Nanobody edits against ADP-ribose pyrophosphatase

Target, ADP-ribose pyrophosphatase: MPIKTPFVATDSIIECFDDNGNFNGIVLIKRGNRPYGTALPGGFVEIGERVEDACVREMKEETGLEVSLRHLLGVYSDPKRDPRFHTVSVVYISRASGFPKAGDDAKECALFHLSQIPWEDLVFDHEKILRDYLNYKENC

Starting nanobody, numbered sequentially rather than by an antibody scheme: QVQLVESGGGLVQPRGSLRLSCAASGFISSFDIVSWYRQAPGKEREMVSTIMTRSGSTNYSDSVKGRFTISRDNAKNTVYLHMNSLKPEDTAVYYCNAAKRSRDPWGQGTQVTVSS

The two are predicted to dock like this:
């Protein structure tokens, strides 16, 4: 009998740097469907795919950026975190150079300085993820 | 922007069969997962079946397992729900959904009515 499990997802905080190595911000996307708002880029892991590979693939698809994974921030598993599906997300901090470009199905994709994070517009559990990220940055 | 159009619904007798189609205006393969949902009057929308677009892996709710089959035809950019052994409790509006982090468009739905 097949075993039933939650879907596995992955998200990333992409730290973007310019040609001189200066930090330009993190990438967020604007959702085109409910729940409307702002989210981290990410998506589902496919059967037969390593979660690390899924993360890199999703960042390219969602933002156009080639990323390197730098740190596993955590696993986010509240059953209600995504109203569409019961999901568990593996969240990475990753690094890229250049500017994001929205994928073919996203409305908007842009860089945000850490002081410009739109806390009130975040969807899913992404406020918790980004607060954990800021705490990580301060304690590292 | 991908639009989804369901078709194939109708009135059917108990133990009958129907095939629902979800045709996409864009590439279904650009999404991670395609799902069928249904909503009966006075009830919440519930997931019926899913298919992962790259692997083809499928899942079914317990209420339809063994009776319904989800499949896809890449040449036609269409996902199907083959419904067999239909029961009055399968009466609902059936919706197709394609999901990715940034977008998850829905179709407008197709009515399935199983006579009692």
């Amino acid at each position: 009998m097949p075993i039933k499990t939650p879907f596995v997802a992955t998200d990333s905080i992409i730290e973007c740097f310019d040609d001189n190595g200066n930090f330009n911000g993190i990438v967020l996307i604007k959702r085109g469907n409910r729940p409307y708002g702002t989210a981290l880029p990410g998506g589902f892991v496919e059967i037969g795919e390593r979660v690390e590979d899924a993360c890199v693939r999703e960042m390219k698809e969602e933002t156009g950026l080639e990323v390197s994974l730098r740190h596993l921030l955590g696993v986010y598993s509240d059953p209600k975190r995504d109203p569409r599906f019961h999901t568990v997300s593996v969240v990475y901090i990753s690094r890229a150079s250049g500017f994001p470009k929205a994928g073919d199905d996203a409305k908007e994709c842009a860089l945000f300085h850490l002081s410009q994070i739109p806390w009130e517009d975040l969807v899913f559990d992404h406020e918790k993820i980004l607060r954990d990220y800021l705490n990580y940055k301060e304690n590292c | 922007q991908v639009q989804l159009v369901e078709s194939g619904g109708g009135l059917v007798q108990p133990r009958g069969s129907l095939r629902l189609s979800c045709a996409a205006s864009g590439f279904i393969s650009s999404f991670d997962i395609v799902s069928w949902y249904r909503q009966a009057p006075g009830k919440e929308r519930e997931m019926v079946s899913t298919i992962m677009t790259r692997s083809g892996s499928t899942n079914y709710s317990d209420s339809v397992k063994g009776r319904f089959t989800i499949s896809r035809d890449n040449a036609k950019n269409t996902v199907y729900l083959h419904m067999n052994s239909l029961k009055p409790e399968d009466t609902a509006v059936y919706y197709c959904n394609a999901a990715k982090r940034s977008r998850d468009p829905w179709g407008q739905g197709t009515q399935v009515t199983v006579s009692s």

All structures and binding outcomes here are computed predictions, not measurements.

1. What do Ile33→Leu in the binder's CDR1 and Met52→Arg in CDR2 do together?

Result: The mutant is predicted to bind worse. In the starting design, binder Ile33 lies against target Phe7, Phe44 and Phe85, and binder Met52 against target Glu46. Arginine might seem a natural partner for that glutamate, but the mutant cannot be placed reliably, so its contacts are unknown. Neither edit is kept.

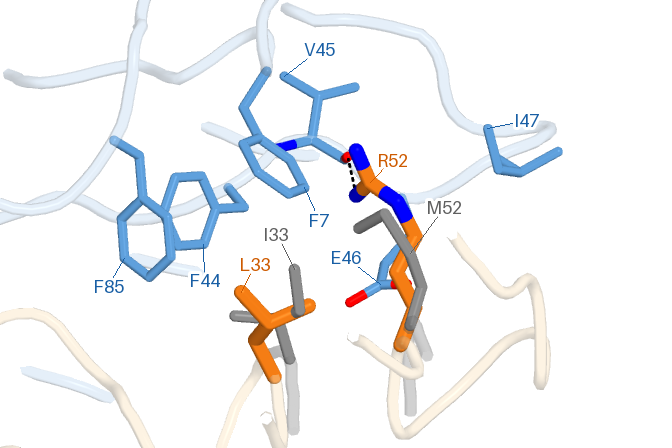
Ile33→Leu and Met52→Arg near target Phe7, Phe44, Glu46 and Phe85, with old side chains gray, new ones orange and target residues blue. These views use one predicted model apiece and draw its polar contacts as dashes; the text goes by what most predictions agree on, which may be fewer bonds.

2. What if Met52→Arg is paired with Arg54→Lys, also in CDR2?

Result: Predicted binding is far weaker, with no dependable pose. Binder Arg54 forms salt bridges with target Glu46 and Glu61, and lysine keeps the charge but offers fewer hydrogen bonds. Both mutants with Arg52 fare poorly, although neither isolates it. The starting design stays.

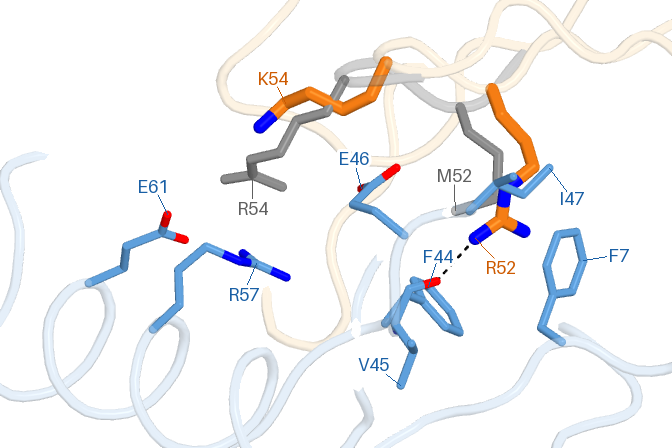
Met52→Arg and Arg54→Lys near target Glu46, Arg57 and Glu61.

3. How does the binder respond to Ala99→Val and Arg103→Gly in CDR3?

Result: It is predicted to bind better. Binder Val99 meets target Phe85 as alanine did, with more nonpolar surface to offer. Binder Arg103 rested on target Asp105 and hydrogen-bonded to its backbone, whereas glycine only grazes target Arg31, Gly32 and Asn33.

Binder Arg101 also gains packing against target Ala39 and Leu40, and now lies near the like charge of target Arg31 instead of Arg84. Glycine's flexibility may let the loop settle more closely, though the two edits cannot be separated. Both are carried forward in the best design so far.

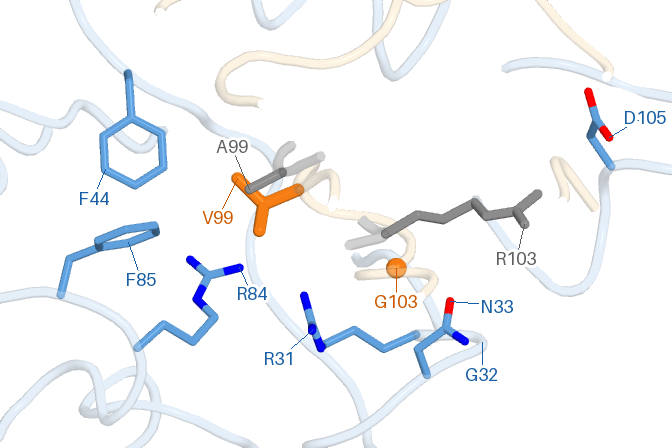
Ala99→Val and Arg103→Gly near target Arg31, Gly32, Asn33, Phe85 and Asp105.

4. What happens with Arg54→Lys and Ser57→Val in CDR2?

Result: These edits are expected to hurt, and are dropped. In the best design so far, binder Arg54 bridges target Glu46, Glu58 and Glu61, while lysine bridges only Glu61. Binder Val57 touches target Ile47 just as serine did. The lost salt bridges are a plausible cause, since arginine's broad guanidinium group can serve several carboxylates at once.

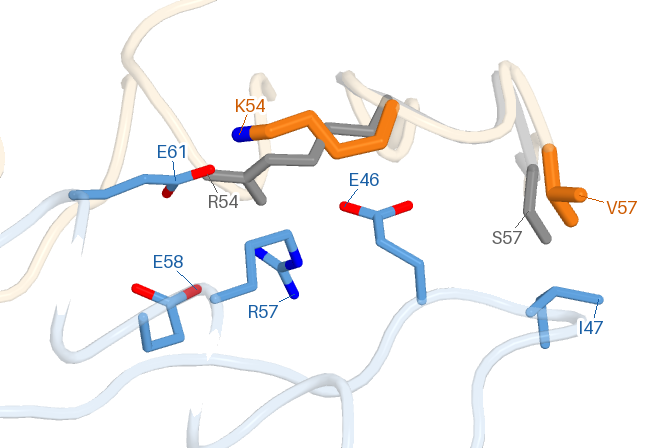
Arg54→Lys and Ser57→Val near target Glu46, Ile47, Glu58 and Glu61.

5. What is the effect of Arg101→Gln with Asp104→Pro in CDR3?

Result: The pair is predicted to weaken binding greatly, and no reliable pose emerges. Binder Arg101 pairs with target Asp11, hydrogen-bonds to the backbone of target Leu40 and lies along Ile29, Ala39, Pro41 and Gly42. Binder Asp104 pairs with target Arg31 and Arg84. Neither neutral replacement can form these salt bridges, so either could be responsible.

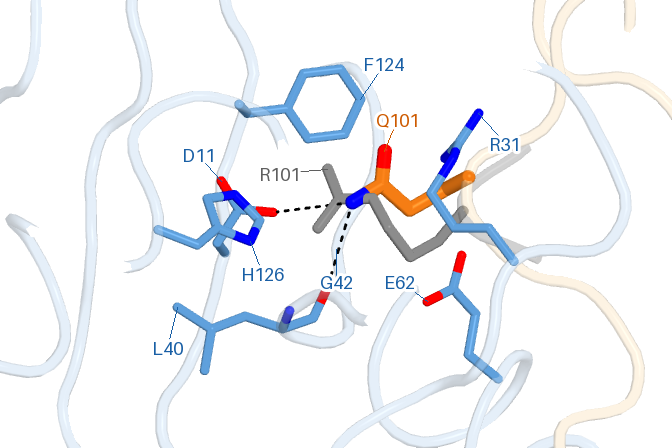
Arg101→Gln near target Asp11, Leu40, Gly42 and Glu62.

6. How do Arg54→Glu and Ser57→Pro in CDR2 fare?

Result: The mutant is predicted to bind far worse and cannot be docked with confidence. Glutamate at binder position 54 would face three target glutamates, probably turning attraction into repulsion. Proline also restricts the backbone where binder Ser57 met target Ile47.

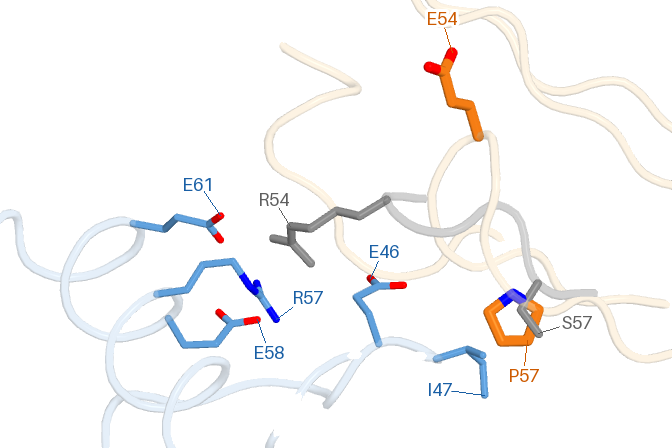
Arg54→Glu and Ser57→Pro laid onto the earlier pose, near target Glu46, Ile47, Glu58 and Glu61.

7. What follows from Ser102→Asp and Gly103→Ser in CDR3?

Result: Predicted binding is much weaker, and the pose is uncertain. Binder Ser102 makes a backbone-to-backbone hydrogen bond with target Gly32, which depends on the loop's shape. Aspartate adds a charge near target Glu62, and serine at 103 removes some of glycine's freedom. Either might unsettle the loop.

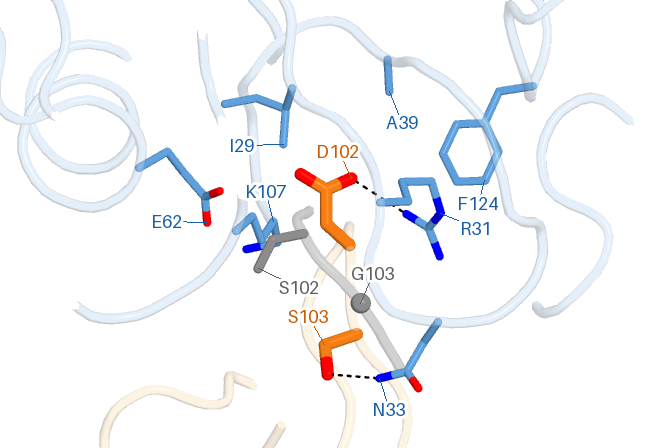
Ser102→Asp and Gly103→Ser near target Arg31, Asn33 and Glu62.

8. What about Ser35→Glu in CDR1 with Ser55→Gln in CDR2?

Result: This combination is expected to hurt badly, and it yields no trustworthy pose. Binder Ser35 only brushes target Phe85, a poor partner for a negative charge. Binder Ser55 hydrogen-bonds to target Glu46 through both backbone and side chain, an arrangement that the longer glutamine may be unable to match.

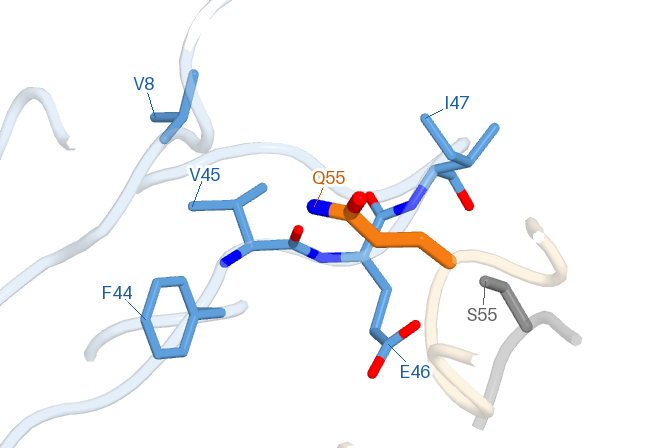
Ser55→Gln laid onto the earlier pose, near target Val45, Glu46 and Ile47.

9. What do Met52→Phe in CDR2 and Asp104→Pro in CDR3 do?

Result: They are predicted to weaken binding sharply, leaving the binder's position unclear. Binder Met52 touches target Phe7 and Glu46, where a rigid ring may fit less easily than a flexible chain. Proline again removes the charge that pairs with target Arg31 and Arg84, so phenylalanine cannot be judged alone.

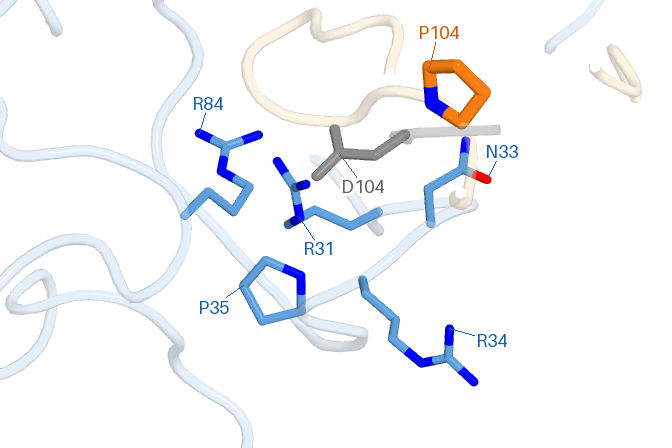
Asp104→Pro near target Arg31, Asn33 and Arg84.

10. How does Arg54→Tyr in CDR2 combine with Ser102→Glu in CDR3?

Result: Predicted binding is far weaker, without a credible pose. Tyrosine can donate a hydrogen bond but has no positive charge for the target's glutamate cluster. Binder Glu102, like aspartate before it, would bring an acid near target Glu62. Both are plausible liabilities.

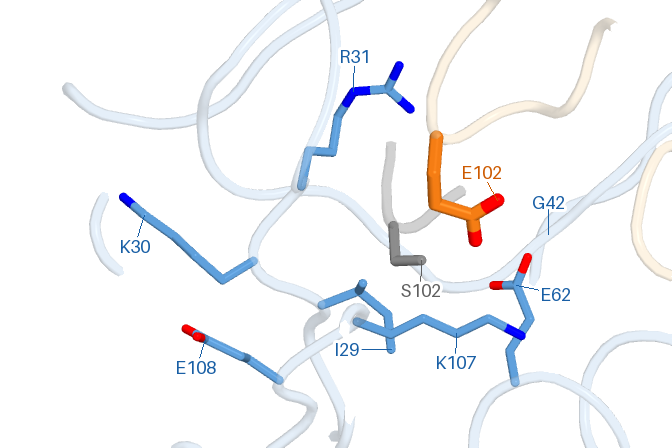
Ser102→Glu near target Arg31, Glu62 and Glu108.

11. What happens with Val99→Ile and Gly103→Arg in CDR3?

Result: The mutant is predicted to bind much worse and has no reliable placement. Isoleucine adds a carbon where binder Val99 meets target Phe85, and arginine restores bulk near target Gly32 and Asn33. The starting design accommodated Arg103, so that residue alone is an incomplete explanation. Isoleucine or the combination may crowd the loop.

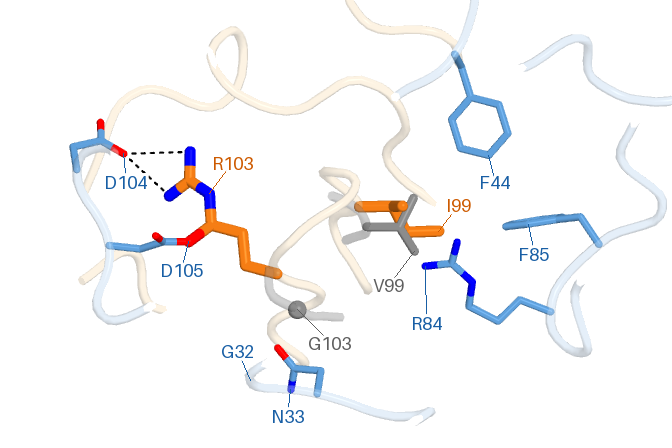
Val99→Ile and Gly103→Arg near target Gly32, Asn33 and Phe85.

12. What comes of Ser55→Met in CDR2 and Arg101→Phe in CDR3?

Result: These edits are expected to hurt severely, and no convincing pose is found. Methionine lacks the hydroxyl that binder Ser55 offers target Glu46. Phenylalanine can neither pair with target Asp11 nor donate a side-chain hydrogen bond to target Leu40. Nonpolar bulk seems a poor substitute at one or both sites.

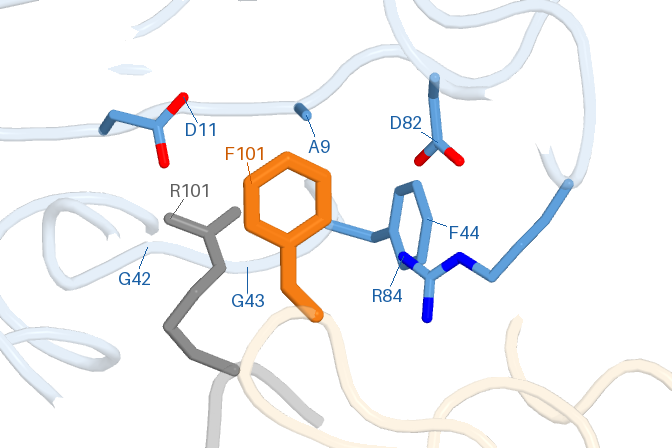
Arg101→Phe near target Asp11, Gly42 and Phe44.

13. How does the binder fare with Ile33→Lys in CDR1 and Pro105→Ser in CDR3?

Result: It is predicted to bind worse. Binder Ile33 lay against the three target phenylalanines, and binder Pro105 against target Asn33. The mutant adopts a different pose in which neither new residue holds a consistent contact. A charge on the aromatic patch may drive that shift, though losing proline's rigidity could contribute.

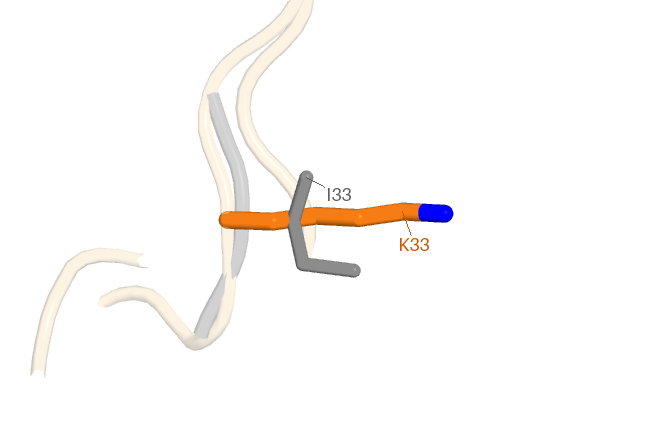
Ile33→Lys with the old binder laid onto the new pose, where no target residue is close enough to draw.

14. What is the effect of Arg54→Trp in CDR2 with Ser102→Asp in CDR3?

Result: Predicted binding is far weaker, and the pose is unresolved. Tryptophan cannot replace the salt bridges to target Glu46, Glu58 and Glu61, while aspartate again puts an acid beside the backbone bond to target Gly32. Every replacement of binder Arg54 has done worse, though always with a second edit.

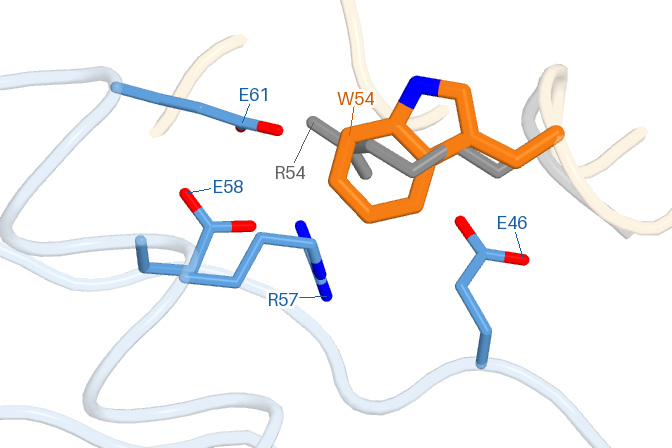
Arg54→Trp laid onto the earlier pose, near target Glu46, Arg57, Glu58 and Glu61.

15. What do Asp32→Phe in CDR1 and Asp104→Tyr in CDR3 do?

Result: They are predicted to weaken binding greatly, with no dependable pose. Binder Asp32 hydrogen-bonds to the backbone of target Phe44, despite lying near target Glu58, Glu61 and Glu62. Phenylalanine would relieve that repulsion but forfeit the bond. Tyrosine gives up binder Asp104's two salt bridges, which could also explain the outcome.

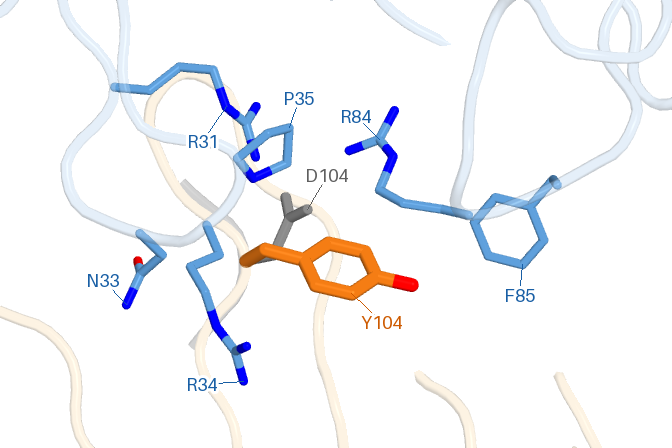
Asp104→Tyr laid onto the earlier pose, near target Arg31, Asn33 and Arg84.

16. What happens with Ile33→Leu in CDR1 and Thr50→Trp in CDR2?

Result: The mutant is predicted to bind far better. Binder Leu33 keeps isoleucine's contacts with target Phe7, Phe44 and Phe85. Binder Thr50 hardly reached Phe7 and Phe85, whereas tryptophan packs against Phe7, plausibly covering more of this aromatic patch. Binder Asp32 also gains contact with target Gly43 and no longer sits close to Glu61, while binder Asp62, in the framework, loses its salt bridge to target Lys4.

Tryptophan makes the more obvious new contact, but neither edit was tested alone. Leu33 also appeared in the first mutant, so its poor showing there did not rule it out. Both edits join the best design so far.

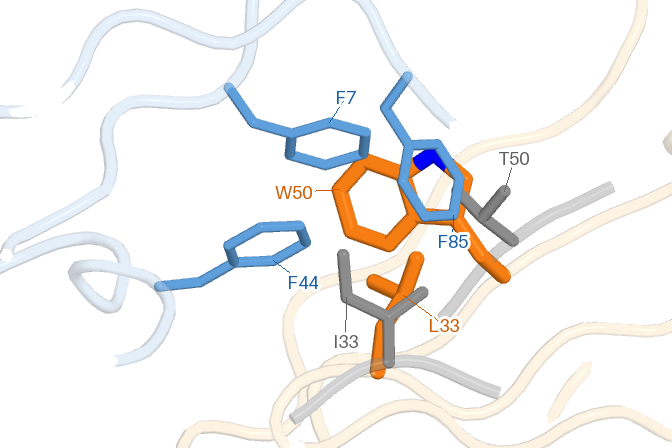
Ile33→Leu and Thr50→Trp near target Phe7, Phe44 and Phe85.

17. How do Asp32→Val in CDR1 and Gly103→Asn in CDR3 fare?

Result: Predicted binding is much weaker, and the mutant cannot be placed confidently. Valine's side chain cannot hydrogen-bond to the backbone of target Phe44, and asparagine may constrain the loop beside target Gly32 and Asn33. Neither edit is kept.

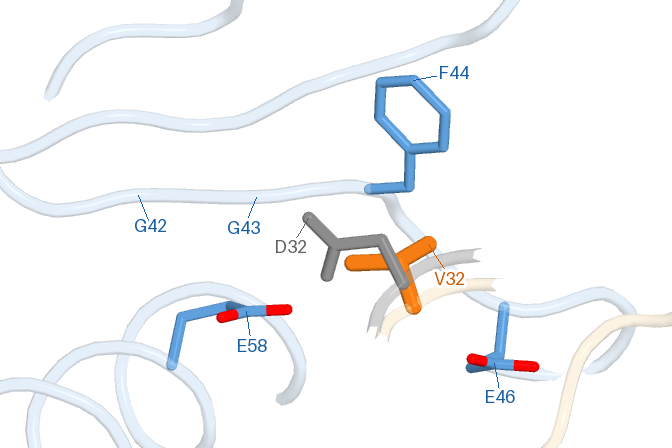
Asp32→Val laid onto the earlier pose, near target Gly43, Phe44 and Glu58.

The best design overall is mutant 16, carrying Ile33→Leu, Thr50→Trp, Ala99→Val and Arg103→Gly. It is predicted to bind far better than the starting nanobody, with moderate confidence in the modelled interface.

Final sequence: QVQLVESGGGLVQPRGSLRLSCAASGFISSFDLVSWYRQAPGKEREMVSWIMTRSGSTNYSDSVKGRFTISRDNAKNTVYLHMNSLKPEDTAVYYCNAVKRSGDPWGQGTQVTVSS

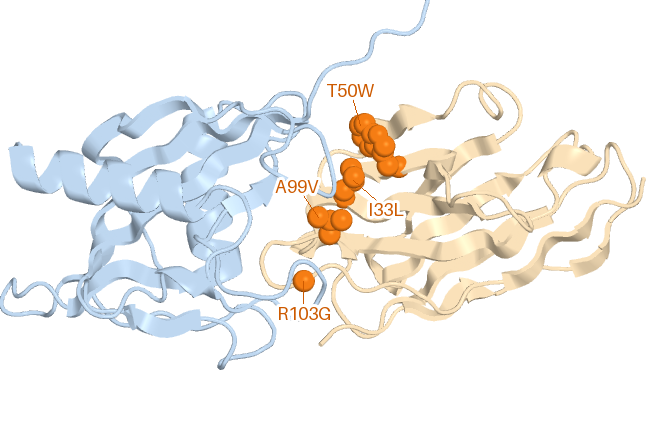
The whole final complex, with the target pale blue, the binder pale orange and the changed side chains as orange spheres.

What does this target want from a binder? The predictions favor nonpolar side chains over target Phe7, Phe44 and Phe85, supplied by binder Leu33, Trp50, Met52 and Val99. They also favor matched charges: binder Arg54 against target Glu46, Glu58 and Glu61, binder Arg101 against target Asp11, and binder Asp104 against target Arg31 and Arg84. Short polar side chains suit the hydrogen bonds from binder Asp32 to the backbone of target Phe44 and from binder Ser55 to target Glu46. Beside target Gly32, the favored loop has the small residues Ser102 and Gly103.

The predictions discourage removing those paired charges, even by trading arginine for lysine at 54. They also discourage charge on the aromatic patch, acids at binder position 102, longer side chains at 55 and nonpolar ones at 32. Because every mutant carried two edits, each single-position preference remains an inference.